Student: The target is the Roadblock/LAMTOR2 domain-containing protein from Trichoplax: MNDYDNEVSSPCMLKTKVLHEILNEAHSSDIVGIVLMTLEGSLVAYTNRNTDEDSTSSAAIASNIWSSYVHLGQMVLYSDDLDMIMIDGKDGQVVISNAANMLLCIFAKPSAAMGLIKAKAQILCRHLDKPLRSLKQQG

The starting nanobody, numbered sequentially along the chain, is: QVQLVETGGGLVQPGGSLRLSCTASGFTSSLYLMTWYRQAPGKQRELVAVISNIDDFTNYTDSVRGRFTISRDNTKNMVYLQMNSLKPEDTAVYYCNVDGSDSWGQGTQVTVSS

Computed backbone of the complex, before any changes:
């Protein structure tokens, strides 16, 4: 069951710690940072390569981009099913994906293979699904 | 320090099959993608196939979908690429990698010709 390590933290704090650990474990040489946020733009977790200030700004910006594209899809495509946004810029790449109705944002080097970053986002979303469902049930 | 060793390449006729193997060691990540790339003469290295270390996720470049199958054996730290219905355009040096790491093995040559 539980033995030694369960006495110190609340379930909510342990789940947030697990989210940080998952993001950090997914890093590779092509990834600059990974940020997890609510649809409203509230920061949930981020990798050690990010600062709190950078991650908070990234969360707010990513949520606004996501919201704008959801609205575009509803107006133009009559669809609520936005899955992923991929941005290929001169100075880097950004992938924004839905993970259990939260947003996962991966920042990558311009030299990174976009297909690999897409695949990384997909497996991260699948791996995060269970921990994130637990947080939503408590809220 | 990541170490990657590819084996299983060879000369084969069109329509033939080969199975490539990759041994990977020296990495500590618990969530990663194992990949196969290939590089034909005079061309850039291209991604061929991807497999997750933790679940059943796989993906392939369009030119090999349905002909190539990536698989893994986590107990042996092995990744495989089963290549069926080989075509001359599959001729290349094949490399495995972990999450696009900067470390590369020597690769294994696959040549498809009649």
């Amino acid at each position: 069951m539980n033995d030694y390590d369960n006495e110190v933290s609340s379930p909510c704090m342990l789940k947030t710690k697990v989210l940080h650990e998952i993001l950090n474990e997914a890093h590779s040489s092509d990834i600059v940072g990974i940020v997890l946020m609510t649809l409203e733009g509230s920061l949930v977790a981020y990798t050690n390569r990010n600062t709190d200030e950078d991650s908070t700004s990234s969360a707010a910006i990513a949520s606004n981009i996501w919201s704008s594209y959801v609205h575009l899809g509803q107006m133009v495509l009559y669809s609520d099913d936005l899955d992923m946004i991929m941005i290929d810029g001169k100075d880097g790449q950004v992938v924004i994906s839905n993970a259990a109705n939260m947003l996962l944002c991966i920042f990558a080097k311009p030299s990174a293979a976009m297909g690999l970053i897409k695949a990384k986002a997909q497996i991260l979303c699948r791996h995060l699904d269970k921990p994130l469902r637990s947080l939503k049930q408590q809220g | 320090q990541v170490q990657l060793v590819e084996t299983g390449g060879g000369l084969v006729q069109p329509g033939g099959s080969l199975r490539l193997s990759c041994t990977a060691s020296g990495f500590t990540s618990s969530l990663y993608l194992m990949t196969w790339y290939r590089q034909a003469p005079g061309k850039q290295r291209e991604l061929v196939a991807v497999i997750s270390n933790i679940d059943d996720f796989t993906n392939y470049t369009d030119s090999v979908r349905g002909r190539f199958t990536i698989s893994r054996d986590n107990t042996k730290n092995m990744v495989y690429l089963q290549m069926n219905s080989l075509k001359p355009e599959d001729t290349a040096v094949y490399y495995c990698n972990v999450d696009g790491s900067d470390s590369w093995g020597q690769g294994t040559q696959v040549t498809v010709s009649s």

Tutor: Every structure and outcome here is a computer prediction, with no lab measurement behind it.

Student: The first mutant swaps Y to F at position 32 and L to Y at position 33, in the nanobody's CDR1. Y32 grazes the target's K120 and I123, while L33 packs against its L116, A119, K120 and I123. Is this predicted to be the better binder?

Tutor: No, far worse, with no reliable pose. Tyrosine may be too bulky for leucine's place against that helix, though the swaps are not separated. The starting design remains the parent.

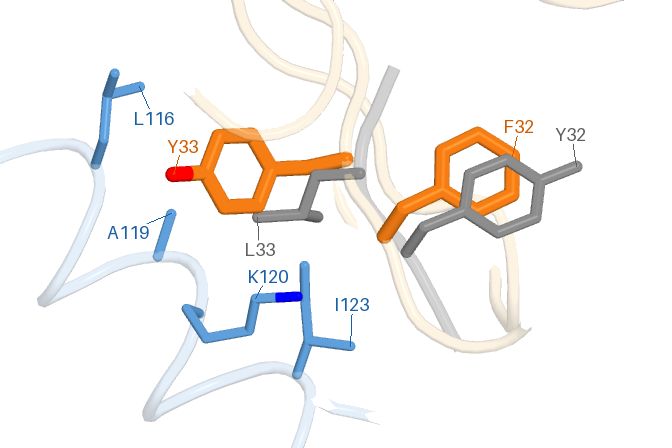
Y to F at position 32 and L to Y at position 33 near target L116, A119, K120 and I123, with old side chains gray, new ones orange and target residues blue. These views use one predicted model apiece and draw its polar contacts as dashes; the text counts only contacts that most of the models share.

Student: Take Y to N at position 32 alone, at that same light contact. Is predicted binding better, worse or the same?

Tutor: About the same, so the parent stays. N32 grazes the same residues, although the binder's F57 loses target Q122. The ring at 32 seems dispensable.

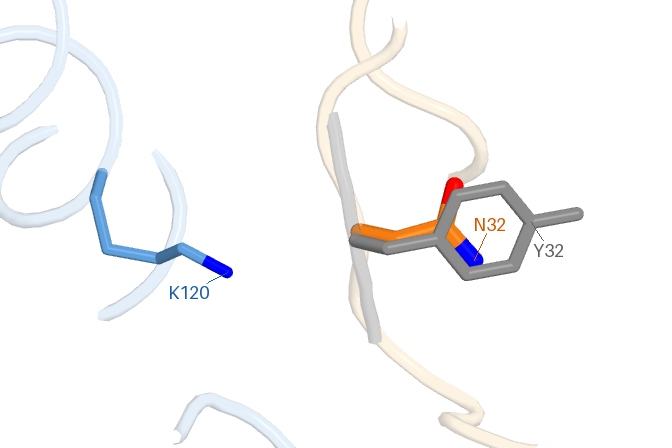
Y to N at position 32, beside target K120.

Student: Now L to F at position 31 and Y to P at position 32. L31 rests on the target's A26, I123 and H127. Is this expected to bind less well?

Tutor: Yes, less well, and no dependable pose emerges. The ring might crowd the space between target helices, or proline might distort CDR1.

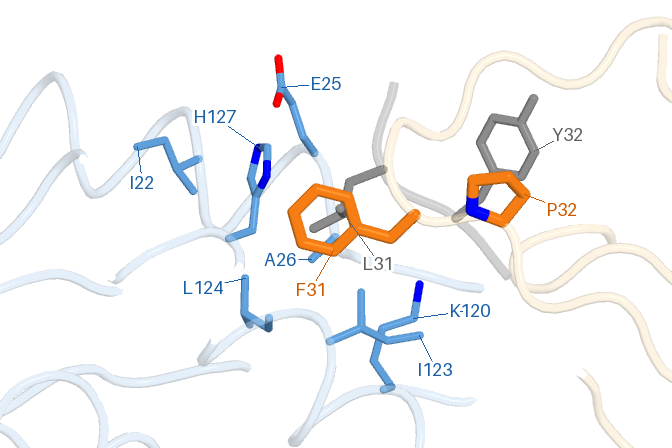
L to F at position 31 and Y to P at position 32, near target A26, K120, I123 and H127.

Student: What about S to Y at position 29, which brushes target E25, with L to D at position 33, on the helix? Is it predicted to be better?

Tutor: No, much worse, without a credible pose. Burying a charge against the target's L116 and I123 is probably costly, but Y29 could contribute.

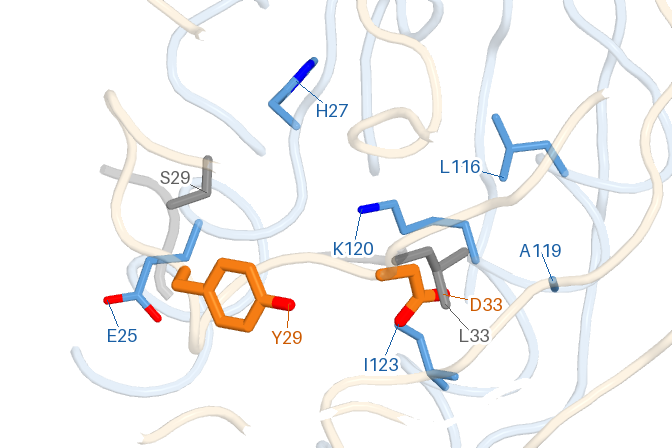
S to Y at position 29 and L to D at position 33, overlaid on the parent's pose near target E25, L116 and I123.

Student: Next is S to G at positions 30 and 101. The binder's S30 hydrogen-bonds to target E25, and S101, in CDR3, skims target S29. Better, worse or the same?

Tutor: Predicted better, and this becomes the parent. G30 only grazes E25, but the binder's L31 gains a backbone-to-backbone hydrogen bond with it. G101 still skims target S29. Glycine may let CDR1 settle closer, though neither swap is tested alone.

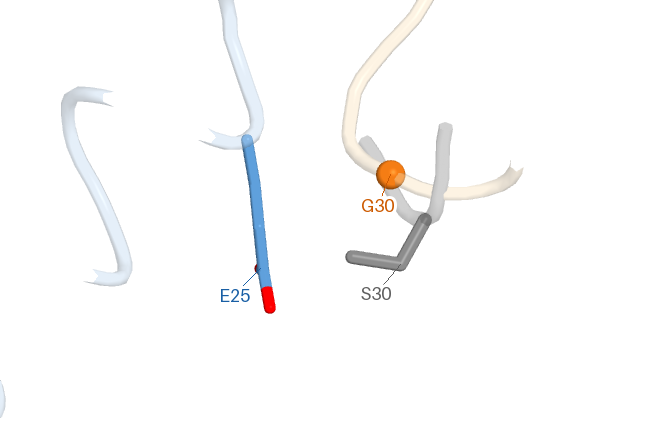
S to G at position 30, beside target E25.

Student: Consider F to Y at position 57 and G to A at position 100. F57, in CDR2, lies on the target's A119, Q122, I123 and R126, and G100 lightly touches its S29, D30 and L116. Is weaker binding predicted?

Tutor: Yes, weaker. Y57 loses Q122, and the binder's framework L47 loses target G115, while A100 keeps the same light contacts. The hydroxyl or the methyl may nudge the binder out of place.

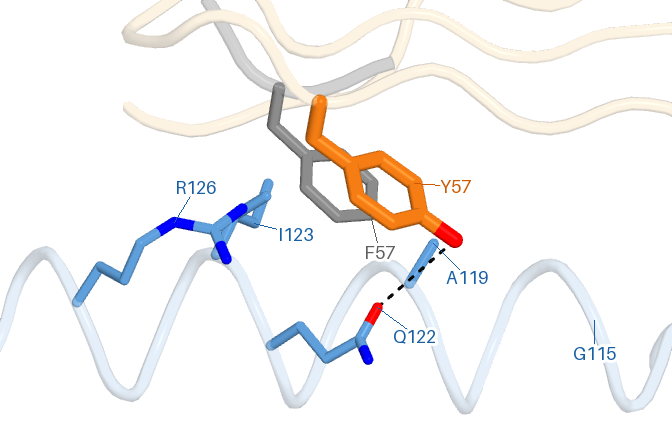
F to Y at position 57, near target A119, Q122, I123 and R126.

Student: Is G to D at position 30, where glycine grazes target E25, predicted to improve binding?

Tutor: No, it is worse. The new aspartate presses against E25, and the backbone bond from the binder's L31 disappears. Repulsion between the negative charges is a likely cause.

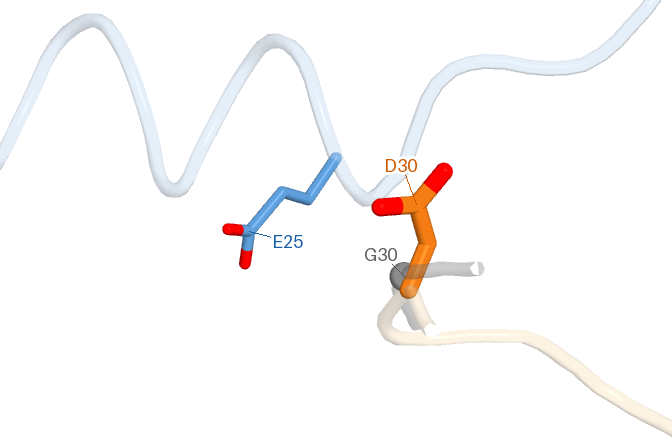
G to D at position 30, beside target E25.

Student: Take G to Y at position 30, by target E25, and L to A at position 33, on the helix. How does predicted binding compare?

Tutor: It is far worse. Y30 just brushes E25, and L31's backbone bond is lost. A33 retains only a faint touch on target I123. The binder's V50 and S52 pick up target A119 and I123 respectively, but apparently cannot make up for the losses.

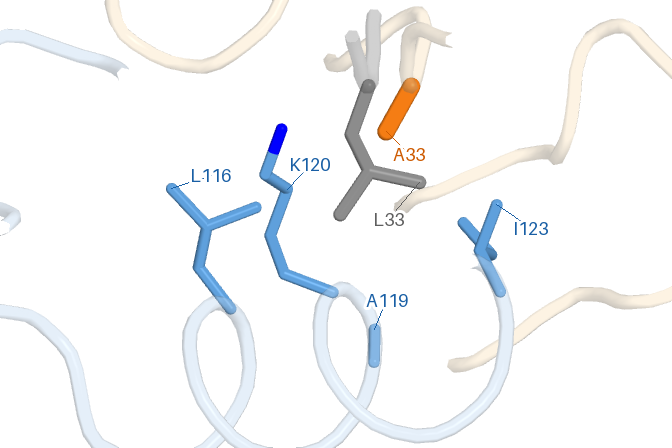
L to A at position 33, facing target L116, A119, K120 and I123.

Student: Now G to R at position 100 and G to Y at position 101, both barely reaching the target's loop around S29. Is this expected to bind less well?

Tutor: No, about as well, and the parent stays. R100 grazes the target's E25, H27, S28 and S29, and Y101 its S29. There seems to be room here, but neither gains a firm hold.

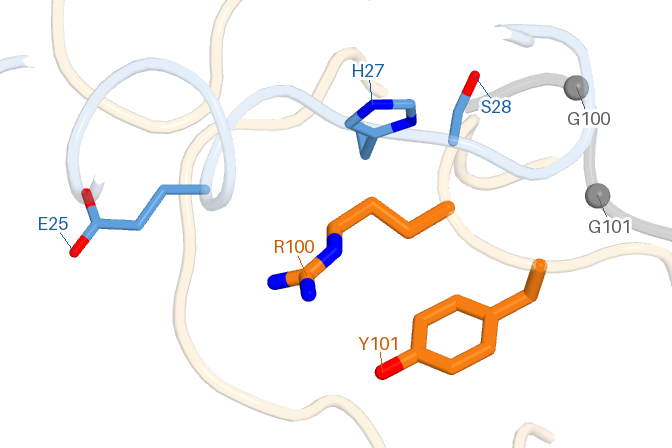
G to R at position 100 and G to Y at position 101 near target E25, H27 and S28, with the parent overlaid on the new pose.

Student: What about L to I at position 33, on the helix, with G to T at position 101, skimming target S29? Is it predicted to be better?

Tutor: No, worse. I33 keeps the target's L116, A119 and I123 but loses K120, while the binder's S52 gains I123. T101 still skims the loop. Isoleucine branches nearer the backbone, so shape may matter as well as hydrophobicity, although threonine could share the blame.

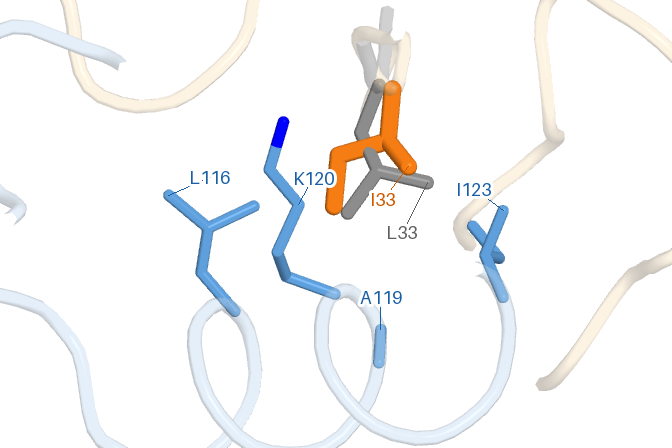
L to I at position 33, facing target L116, A119, K120 and I123.

Student: Next are I to V at position 54, which leans on target H127, and G to L at position 100, by the target loop. Better, worse or the same?

Tutor: Predicted far worse, with no trustworthy pose. Valine may shorten a useful CDR2 contact. Bulk alone at 100 is a weak explanation, since arginine is tolerated there.

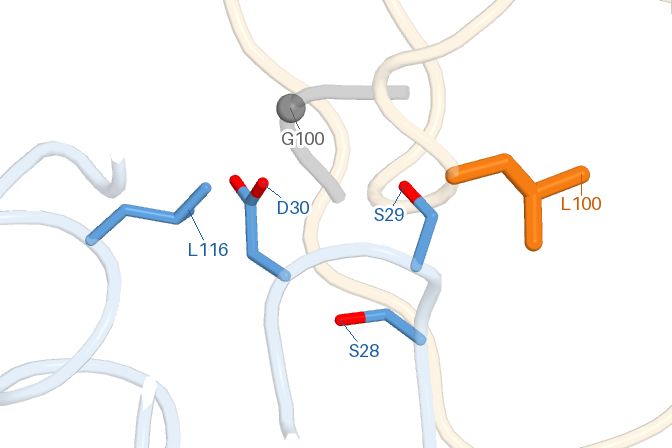
G to L at position 100, overlaid on the parent's pose near target S28, S29, D30 and L116.

Student: Take S to P at position 29, which has no steady target contact in this parent. Is it predicted to bind less well?

Tutor: No, better, and it is the new parent. P29 makes no steady contact either, and the binder's L31 loses target H127, so contacts don't explain the gain. Proline may stiffen CDR1 in a useful shape.

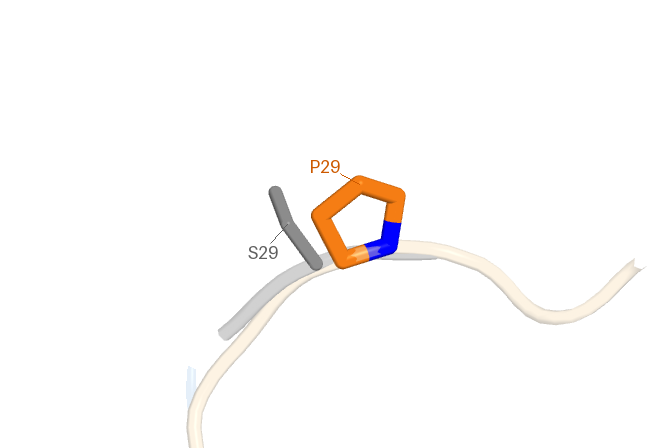
S to P at position 29, with no target residue close enough to draw.

Student: Now Y to N at position 32, grazing target K120 and I123, with F to L at position 57, on target A119, Q122, I123 and R126. Is this the better predicted binder?

Tutor: Yes, and both swaps carry forward. N32 grazes only K120, and L57 keeps all its partners except I123, which the binder's I54 takes up. The binder's L31 regains target H127 but loses I123, L124 and the backbone bond to E25. The smaller leucine may allow better repacking, since N32 alone is neutral, but that result comes from an earlier parent.

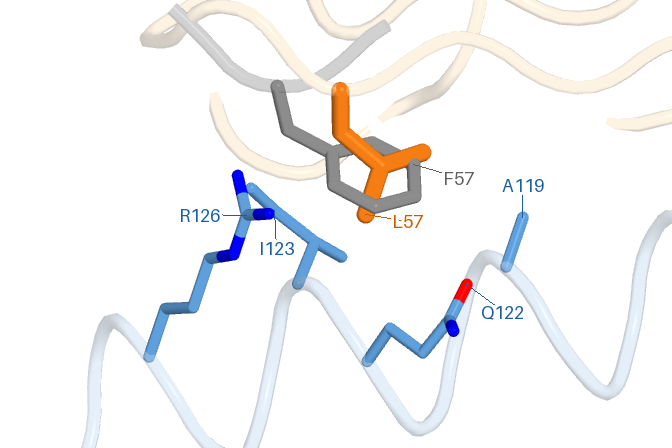
F to L at position 57, near target A119, Q122, I123 and R126.

Student: Consider L to D at position 33 and L to S at position 57. L33 now covers the target's L116, A119 and K120, and L57 its A119, Q122 and R126. Where does the prediction put this mutant?

Tutor: Far below the parent, with no convincing pose. Both leucines around target A119 become small and polar, probably removing much of the hydrophobic contact.

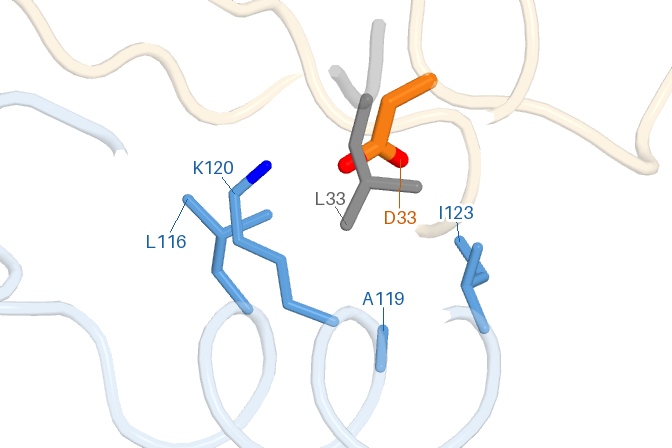
L to D at position 33, facing target L116, A119, K120 and I123.

Student: What about L to F at position 31 and D to N at position 102? L31 packs on the target's I22, E25, A26 and H127, with a backbone hydrogen bond to K120. D102 brushes target S29. Is weaker binding expected?

Tutor: Yes, much weaker. F31 trades I22 for I123 and bonds to E25 instead of K120. N102 has no steady contact, and the binder's D56 loses its salt bridge to target R126. The ring may displace the binder, though losing the charge at 102 could also matter.

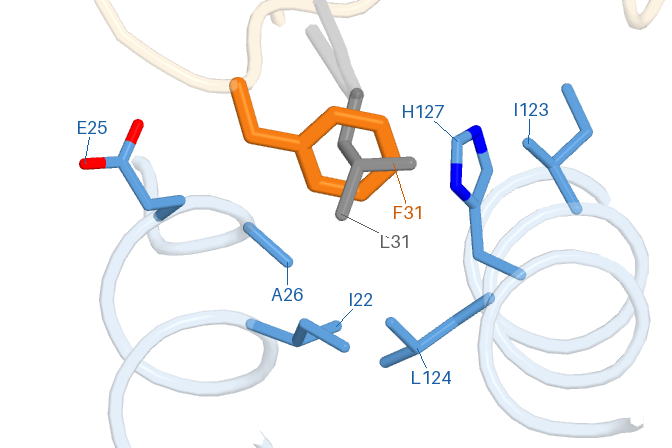
L to F at position 31, near target I22, E25, A26, I123 and H127.

Student: Next, N to L at position 59 and G to R at position 101. N59 grazes target G115 and K118, and G101 target S29. Is this predicted to be better?

Tutor: No, far worse, and the pose is uncertain. Such light contacts don't explain so large a drop.

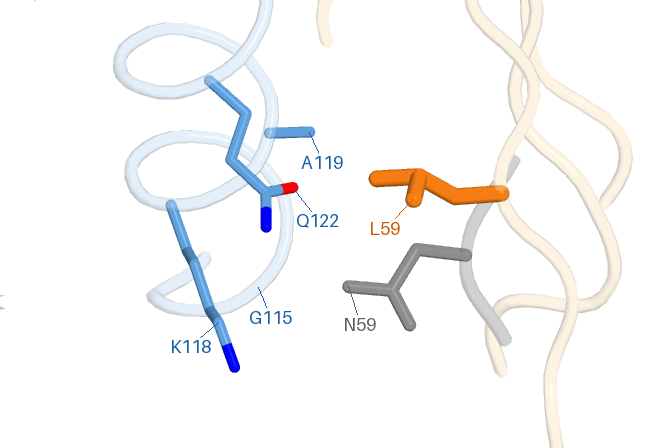
N to L at position 59, near target G115, K118, A119 and Q122.

Student: Take L to N at position 57, on target A119, Q122 and R126, with D to Q at position 102, brushing target S29. Better, worse or the same?

Tutor: Predicted far worse. N57 hydrogen-bonds to R126 but leaves A119 and Q122, and Q102 grazes target D30. The binder's L31 regains its backbone bond to target E25, and L33 and S52 reach target I123. However, D56 loses its salt bridge and L47 loses target A113. A hydrogen bond seems poor compensation for the lost packing, though the swap at 102 may contribute.

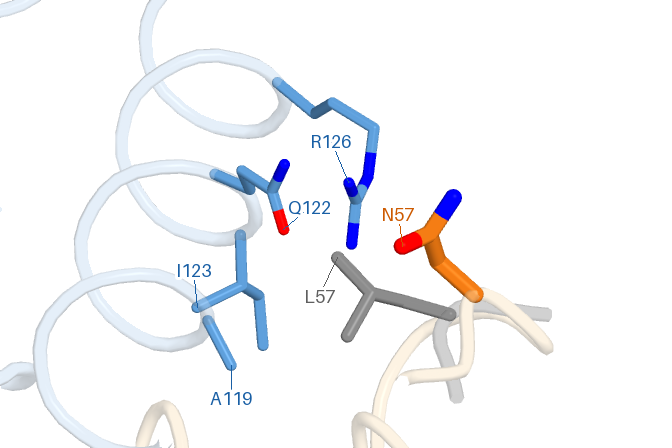
L to N at position 57, near target A119, Q122, I123 and R126.

Student: Which design is best overall?

Tutor: The parent carrying P29, G30, N32, L57 and G101. It is predicted to bind far better than the start, with moderate confidence in its interface: QVQLVETGGGLVQPGGSLRLSCTASGFTPGLNLMTWYRQAPGKQRELVAVISNIDDLTNYTDSVRGRFTISRDNTKNMVYLQMNSLKPEDTAVYYCNVDGGDSWGQGTQVTVSS

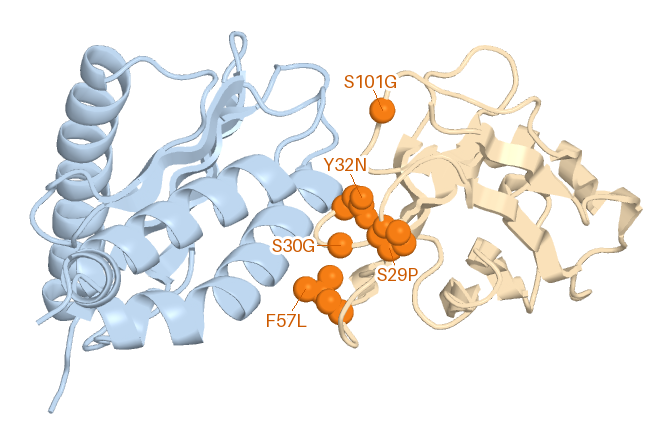
The final complex, with the target pale blue, the binder pale orange and the changed side chains as orange spheres.

Student: So what does this target want from a binder?

Tutor: The predictions favor nonpolar side chains of moderate size along the target's helical face from G115 to H127. The binder's L33 covers L116, A119 and K120, and its L57 covers A119, Q122 and R126. Its I54 meets I123, its L47 sits on A113, G115 and L116, and its L31 links H127 to I22, E25 and A26.

Acidic binder residues complement that packing, with D55 and D56 pairing with target R126, and D99 with target K120. In CDR1, the predictions favor proline at 29 and glycine at 30, while 32 needs no ring.

They disfavor aspartate at 30 beside target E25. With less certainty, because the swaps come in pairs, they also disfavor replacing L33, phenylalanine at 31, polar residues at 57 and removing the charge at 102.